# Antibody Fv design against a Hyphomicrobiales acyl carrier protein

Target, acyl carrier protein from Hyphomicrobiales: MSEKIEAELRNVLNELGLVQDVAGEVDEDIVFADLNADSLTLMDLCVALEERYDFIVEPADVMKQATLSNLARFIATRRPERA

Starting Fv, numbered sequentially along each chain: VH: DVQLQESGPSLVKPSQTLSLTCSVTGDSVTRRIWSWIRKFPGNRLEYMGYVSILAVTGYNPSLKSRISITRDTSKNQYYLDLNSVTTEDTATYYCANHPGDYWGQGTLVTVSA VL: DIVLTQSPATLSVTPGNSVSLSCRASQSILKNLHWYQQKSHESPRLLIKYATERVSGIPSRFRGRGRGTRFRLSINSVETEDFGMYFCQQSSSFPFTFGGGTKLEIK

Modelled complex:
């Protein structure tokens, strides 16, 4: 489950211009502190996550996960609460 | 090879709406974050607002409800509307991406009765 | 709003000498600081993004460093085309803000 989410997240990051297609990087984790991302680009990421996974995530939540694989696990375990 | 060009009036009367267009070539208006930035007399720069890749907008609180930024994917353009202008809105207006490695040439807008 | 304070306001230099321009933020902005050059009657030109990353096509004599609240732009062996205004901009917290600028002029 989180492997599928991780692949989707890589595509989102690429579409938002936060990562580039590079041979060999598929096996390496992405460390968010190493990306050229500011509050504006992180906002778009959070909007994309909300649209895809139907729950709210803040930029601070992304940075707390530190890596793409951790964020994917965070998403996999979190669901919107049913009313 | 991304190029930006501002267009619109150079003179606007107080209380009117200032409307500017940024024409984008060399990339889709949907693939970048686009900004409006202005430079006042005396070399002070102000970031006015943005429209993001996902069409999220943000506006400088100093402009409150006077500002609107929109984009048109079919024309590959994005726009600035600034309502109820005063002489204090006289400035050179720039469109740019974010972070701004592409800028338009700038357009001087004078607000005068 | 995050205030960016640039110093000095004016820096006079003989071509061939090296200079360092300062930008200080009123609170931590991590590495979300960008440096622009603007010459008379021209649009701003991005030199350095995210504190240290030189933009493609910018000469290697331009170097950025810093993190948190203190940032510097160094120009090694200033050339005549380097004279003009330099602005820092933060993108850590909206609204984004610019510093007041440093004028680099011939001594």

All structures and effects here were computed rather than measured, by comparing predicted interfaces.

Candidate 1. Heavy-chain Ile33Leu/Ser52Asp with light-chain Ser93Met ranked lower than the starting design, which remained the parent. The complex could not be modelled reliably. In the parent, heavy-chain Ile33 lay against target Leu40, heavy-chain Ser52 hydrogen-bonded to target Asp44, and light-chain Ser93 grazed target Ser39. An aspartate facing Asp44 may have been repelled, though that change was not tested alone.

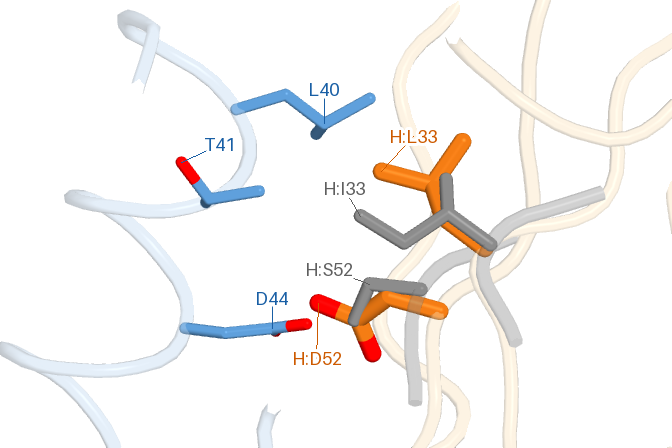
Heavy-chain Ile33Leu/Ser52Asp overlaid on the parent's pose near target Leu40, Thr41 and Asp44, with old side chains gray, new ones orange and target residues blue. Dashes in these pictures mark polar contacts in a single prediction; only those that persist from model to model count as bonds in the text.

Candidate 2. Predicted binding was weaker with heavy-chain Tyr50Leu/His98Ile and light-chain Tyr50Ile, and the binder's placement was uncertain. Both heavy-chain residues had touched target Leu40, with His98 also hydrogen-bonding to target Asp38. Light-chain Tyr50 had covered target Asn36 and Asp38 and bonded to the Asn36 backbone. Aliphatic side chains cannot supply those hydrogen bonds.

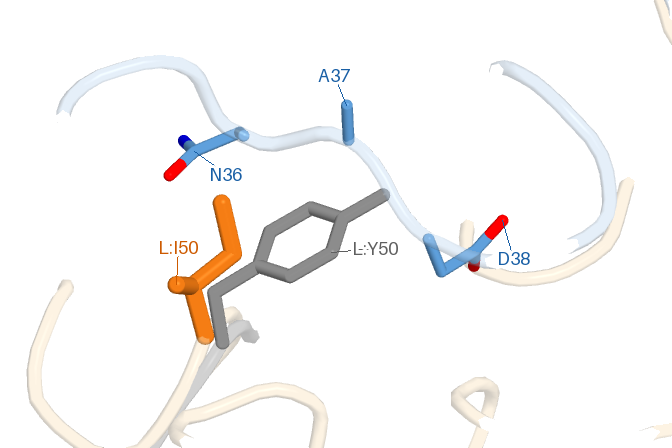
Light-chain Tyr50Ile overlaid on the parent's pose beside target Asn36, Ala37 and Asp38.

Candidate 3. Heavy-chain His98Arg, in CDR-H3, was expected to hurt binding and gave no dependable model. Arginine could in principle pair with target Asp38, but it is longer and more flexible than histidine. The compact ring perhaps fitted better where one residue both bonded to Asp38 and touched target Leu40.

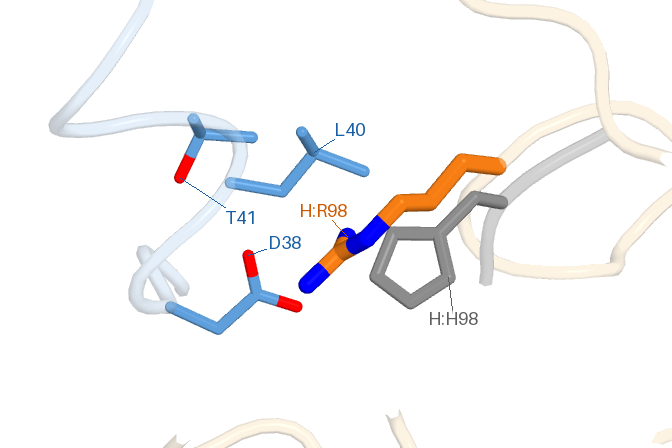
Heavy-chain His98Arg overlaid on the parent's pose near target Asp38, Leu40 and Thr41.

Candidate 4. Heavy-chain Ile53Tyr, in CDR-H2, brought a predicted loss, with the binding mode unresolved. The isoleucine had rested on target Leu16 while its backbone bonded to target Asp44. A large aromatic ring may not have fitted that spot.

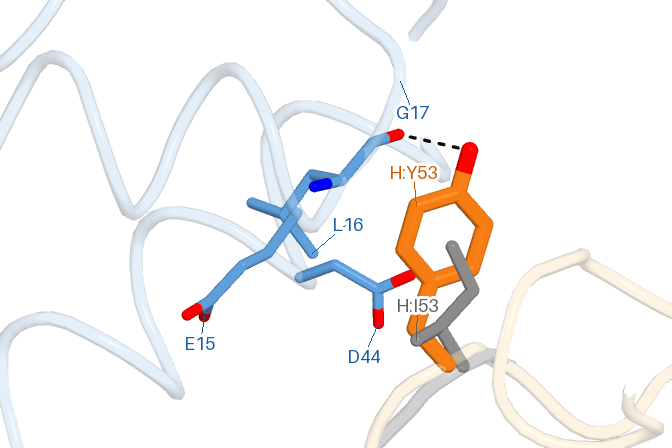
Heavy-chain Ile53Tyr near target Glu15, Leu16, Gly17 and Asp44.

Candidate 5. Heavy-chain Ile33Phe with light-chain Tyr50Asn/Ser91His ranked below the parent and could not be placed with confidence. Light-chain Ser91, in CDR-L3, had hydrogen-bonded to target Asp38 and, through its backbone, to target Ser39. Rings there and beside target Leu40 may have crowded the interface, while the asparagine offered less cover for target Asn36 and Asp38.

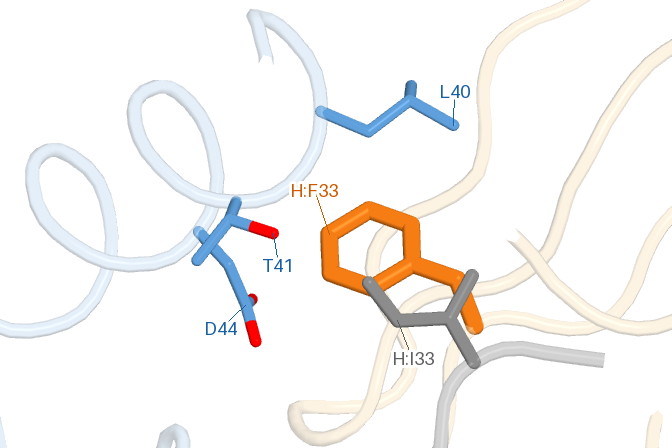
Heavy-chain Ile33Phe near target Leu40, Thr41 and Asp44.

Candidate 6. Heavy-chain Tyr50Leu with light-chain Tyr50His/Ser91Phe was predicted to diminish binding. No trustworthy structure emerged to separate the causes. The changes removed the tyrosines against target Leu40 and Asn36, and put a bulky nonpolar ring where a small hydroxyl had met target Asp38.

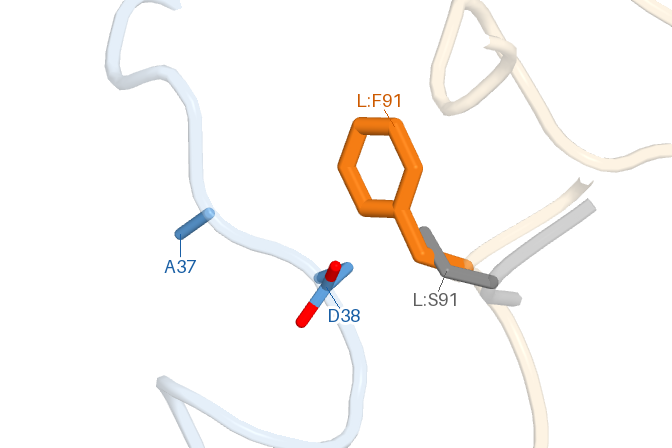
Light-chain Ser91Phe overlaid on the parent's pose beside target Ala37 and Asp38.

Candidate 7. Light-chain Tyr50Ser, in CDR-L2, gave weaker predicted binding on its own, again without a reliable pose. Serine kept a hydroxyl but lacked the reach and flat surface that tyrosine had presented to target Asn36 and Asp38, suggesting that the large ring mattered.

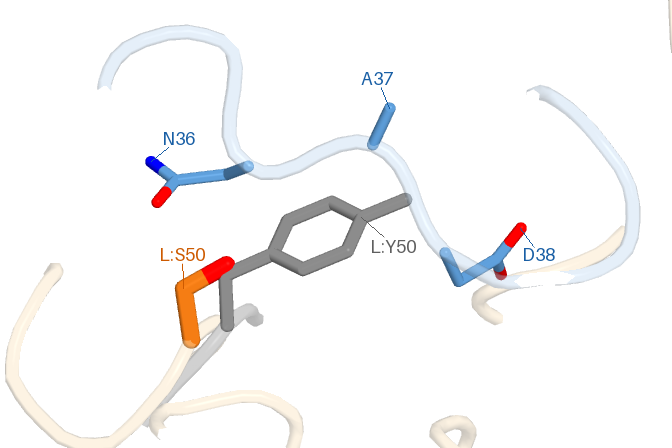
Light-chain Tyr50Ser beside target Asn36, Ala37 and Asp38.

Candidate 8. Light-chain Phe96Leu, in CDR-L3, produced a large predicted gain and became the parent. Both side chains contacted target Leu40, so the contacts alone did not explain the difference. The smaller, more flexible leucine may have let Leu40 settle more comfortably between the two antibody chains.

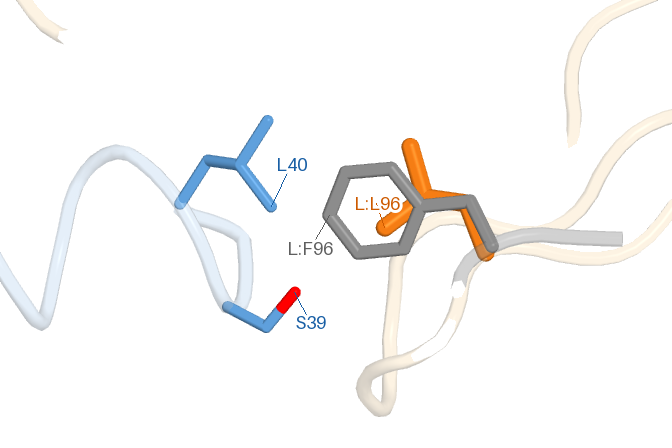
Light-chain Phe96Leu beside target Ser39 and Leu40.

Candidate 9. Heavy-chain Ser52Leu/Leu54Val with light-chain Asn32Phe was predicted to boost binding and was carried forward. Heavy-chain Leu52 traded serine's hydrogen bond to target Asp44 for packing against target Leu40, Met43 and Asp44. Heavy-chain Val54 lost target Leu16 but kept Asp44, Val47 and Ala48, and its backbone bonded to Asp44. Light-chain Phe32 extended its position's contact from target Asp38 to Asn36 and Ala37, while neighboring Lys31 gained a bond to the target Leu35 backbone. Broader nonpolar coverage plausibly contributed, but no single change could be credited.

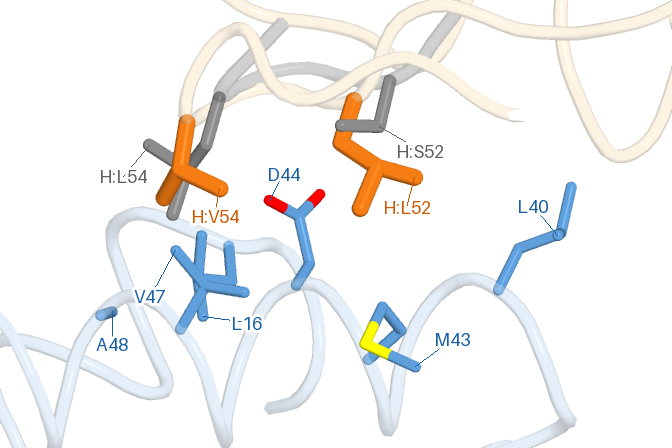
Heavy-chain Ser52Leu/Leu54Val near target Leu16, Leu40, Met43, Asp44, Val47 and Ala48.

Candidate 10. With heavy-chain Val54Met/Ala55Gly and light-chain Phe94Thr, predicted binding was stronger, and this became the parent. Heavy-chain Met54 kept valine's contacts with target Asp44, Val47 and Ala48, and position 55 made no steady target contact before or after. Light-chain Thr94 only brushed target Ser39, Leu40 and Met43, while heavy-chain Tyr50 gained contact with Met43. These modest shifts did not clearly explain the result, though removing a ring near Leu40 may have eased the fit.

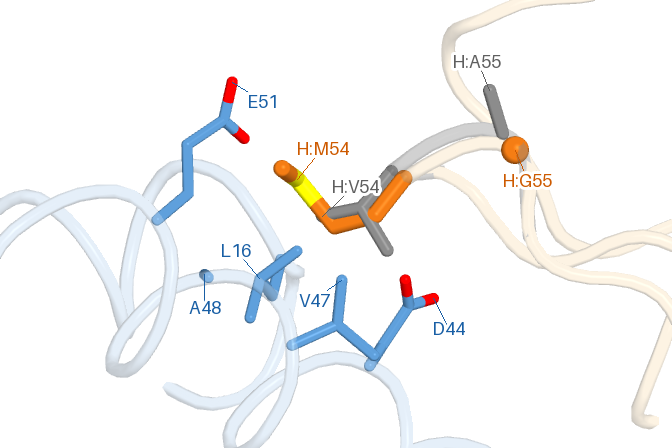
Heavy-chain Val54Met/Ala55Gly near target Leu16, Asp44, Val47, Ala48 and Glu51.

Candidate 11. Heavy-chain Leu52Val with light-chain Glu53Asp/Leu96Ile ranked lower, so candidate 10 stayed the parent. The valine no longer reached target Met43, although heavy-chain Val56 picked up that contact. Light-chain Asp53 lost glutamate's hydrogen bond to target Asn36, while Ile96 still met target Leu40. The shortened side chains probably fell short of their partners.

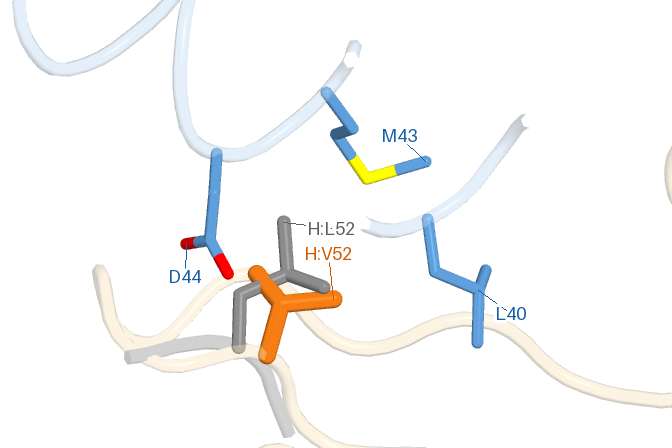
Heavy-chain Leu52Val near target Leu40, Met43 and Asp44.

Candidate 12. A large predicted loss followed heavy-chain Leu52Val with light-chain Tyr50Arg/Ser91Lys. This time the valine kept target Met43 but lost Leu40. Light-chain Arg50 bonded to target Asn36 but left Asp38, and Lys91 lacked serine's hydrogen bond to Asp38. Neither new positive charge formed a salt bridge with that aspartate. Heavy-chain contacts with target Leu16 and Ala48 also disappeared, suggesting a wider disturbance.

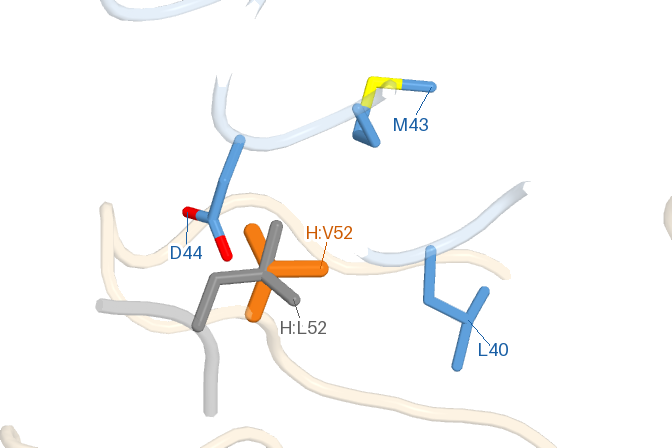
Heavy-chain Leu52Val beside target Leu40, Met43 and Asp44.

Candidate 13. Heavy-chain Leu52Ser/Met54Arg/Gly55Ala ranked far below the parent. The restored Ser52 regained its bond to target Asp44 but gave up packing on target Leu40 and Met43. Heavy-chain Arg54 formed a salt bridge with target Glu51 and touched Leu16 but lost Val47, while Ala55 had no steady target contact. The new polar interactions apparently did not make up for the lost packing.

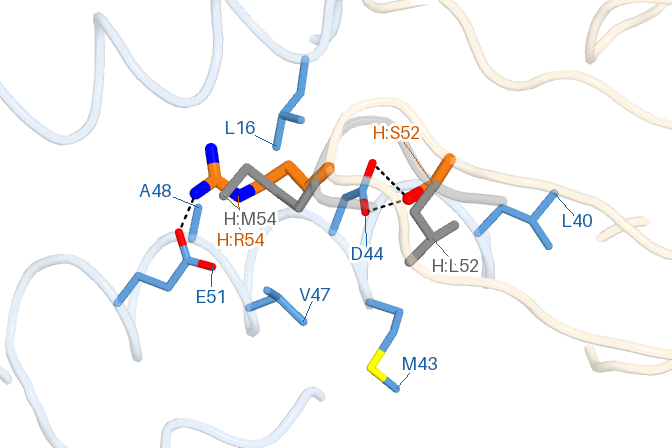
Heavy-chain Leu52Ser/Met54Arg near target Leu16, Leu40, Met43, Asp44, Val47, Ala48 and Glu51.

Candidate 14. Light-chain Phe32Leu/Ser91Asn/Ser93Tyr was expected to hurt binding. Leu32 kept target Asp38 but lost Asn36 and Ala37. Asn91 retained the backbone bonds to target Ser39 without the side-chain bond to Asp38, and Tyr93 merely skimmed Ser39. Light-chain Lys31 lost its bond to target Leu35, though light-chain Tyr50 gained one to the Asn36 backbone. Thinner coverage of this target loop was a likely cause.

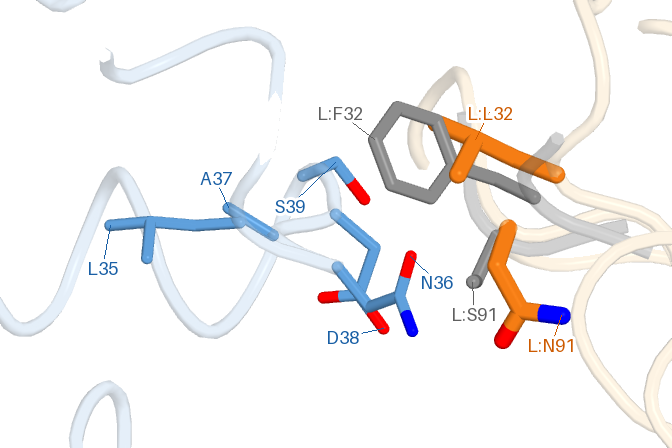
Light-chain Phe32Leu/Ser91Asn beside the target stretch from Leu35 to Ser39.

Candidate 15. Heavy-chain Ile53Leu weakened predicted binding. Leucine kept the same contacts with target Leu16 and Asp44, but heavy-chain Met54 lost packing on Asp44 and heavy-chain Ile33 lost target Thr41. Since tyrosine had also ranked lower here, isoleucine's beta-branched shape may have helped position the loop.

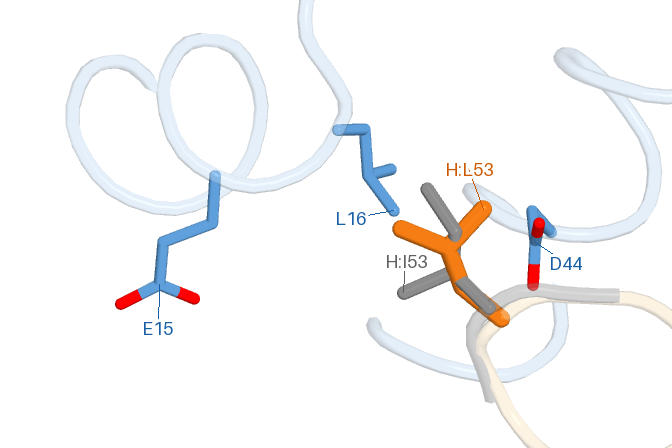
Heavy-chain Ile53Leu near target Glu15, Leu16 and Asp44.

Candidate 16. Light-chain Ser91Ala/Ser92Thr/Leu96Met ranked lower than the parent. Thr92 stayed at the fringe of target Ser39, and Met96 still contacted target Leu40. Ala91 preserved the backbone bonds to Ser39 but had no hydroxyl for target Asp38, and light-chain Tyr50 lost contact with Asp38 too. The missing hydrogen bond was a plausible cause, though it was not isolated.

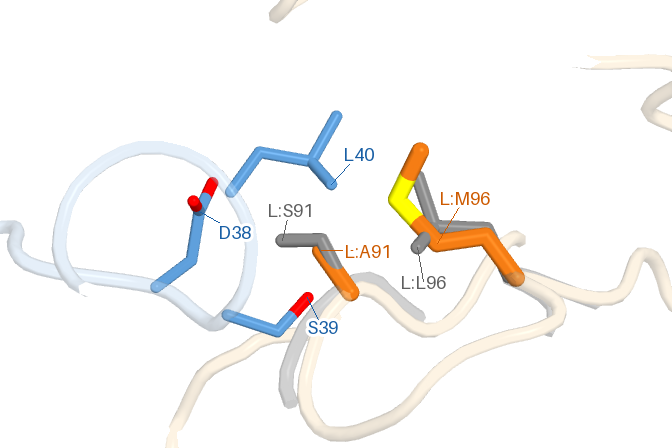
Light-chain Ser91Ala/Leu96Met near target Asp38, Ser39 and Leu40.

Candidate 10 was the best design overall, ranking far above the start with a confidently predicted interface. It carried heavy-chain Ser52Leu/Leu54Met/Ala55Gly and light-chain Asn32Phe/Phe94Thr/Phe96Leu.

Final sequence: VH: DVQLQESGPSLVKPSQTLSLTCSVTGDSVTRRIWSWIRKFPGNRLEYMGYVLIMGVTGYNPSLKSRISITRDTSKNQYYLDLNSVTTEDTATYYCANHPGDYWGQGTLVTVSA VL: DIVLTQSPATLSVTPGNSVSLSCRASQSILKFLHWYQQKSHESPRLLIKYATERVSGIPSRFRGRGRGTRFRLSINSVETEDFGMYFCQQSSSTPLTFGGGTKLEIK

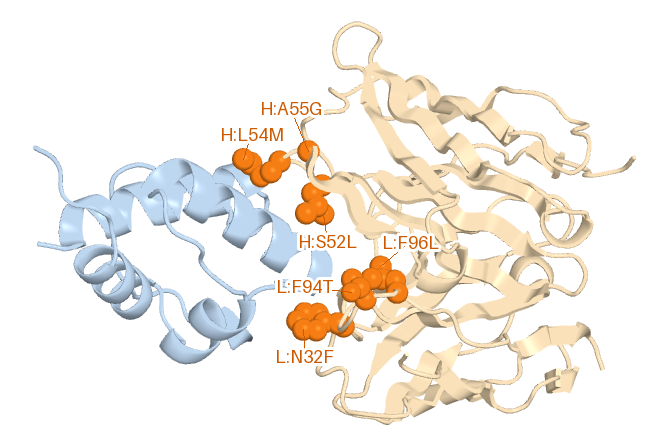
The final complex, with the target pale blue, the binder pale orange and side chains that differ from the start as orange spheres.

On the target's helical face, the predictions favored well-fitted nonpolar side chains. Target Leu40 was enclosed by heavy-chain Ile33, Tyr50, Leu52 and His98 and by light-chain position 96, where leucine clearly outranked phenylalanine. Heavy-chain Leu52, Ile53 and Met54 covered target Met43, Leu16, Val47 and Ala48, with backbone hydrogen bonds serving Asp44.

At the target's Leu35 to Asp38 loop, the predictions favored aromatic cover from light-chain Phe32 and Tyr50, together with precise hydrogen bonds: heavy-chain His98 and light-chain Ser91 to Asp38, and light-chain Lys31 and Glu53 to Asn36. They argued against replacing heavy-chain Ile53 or His98, shortening heavy-chain Leu52, or giving up light-chain Tyr50 or Ser91, although the evidence for Leu52 and Ser91 came from combined changes. Despite the acidic site, every candidate that introduced arginine or lysine ranked lower.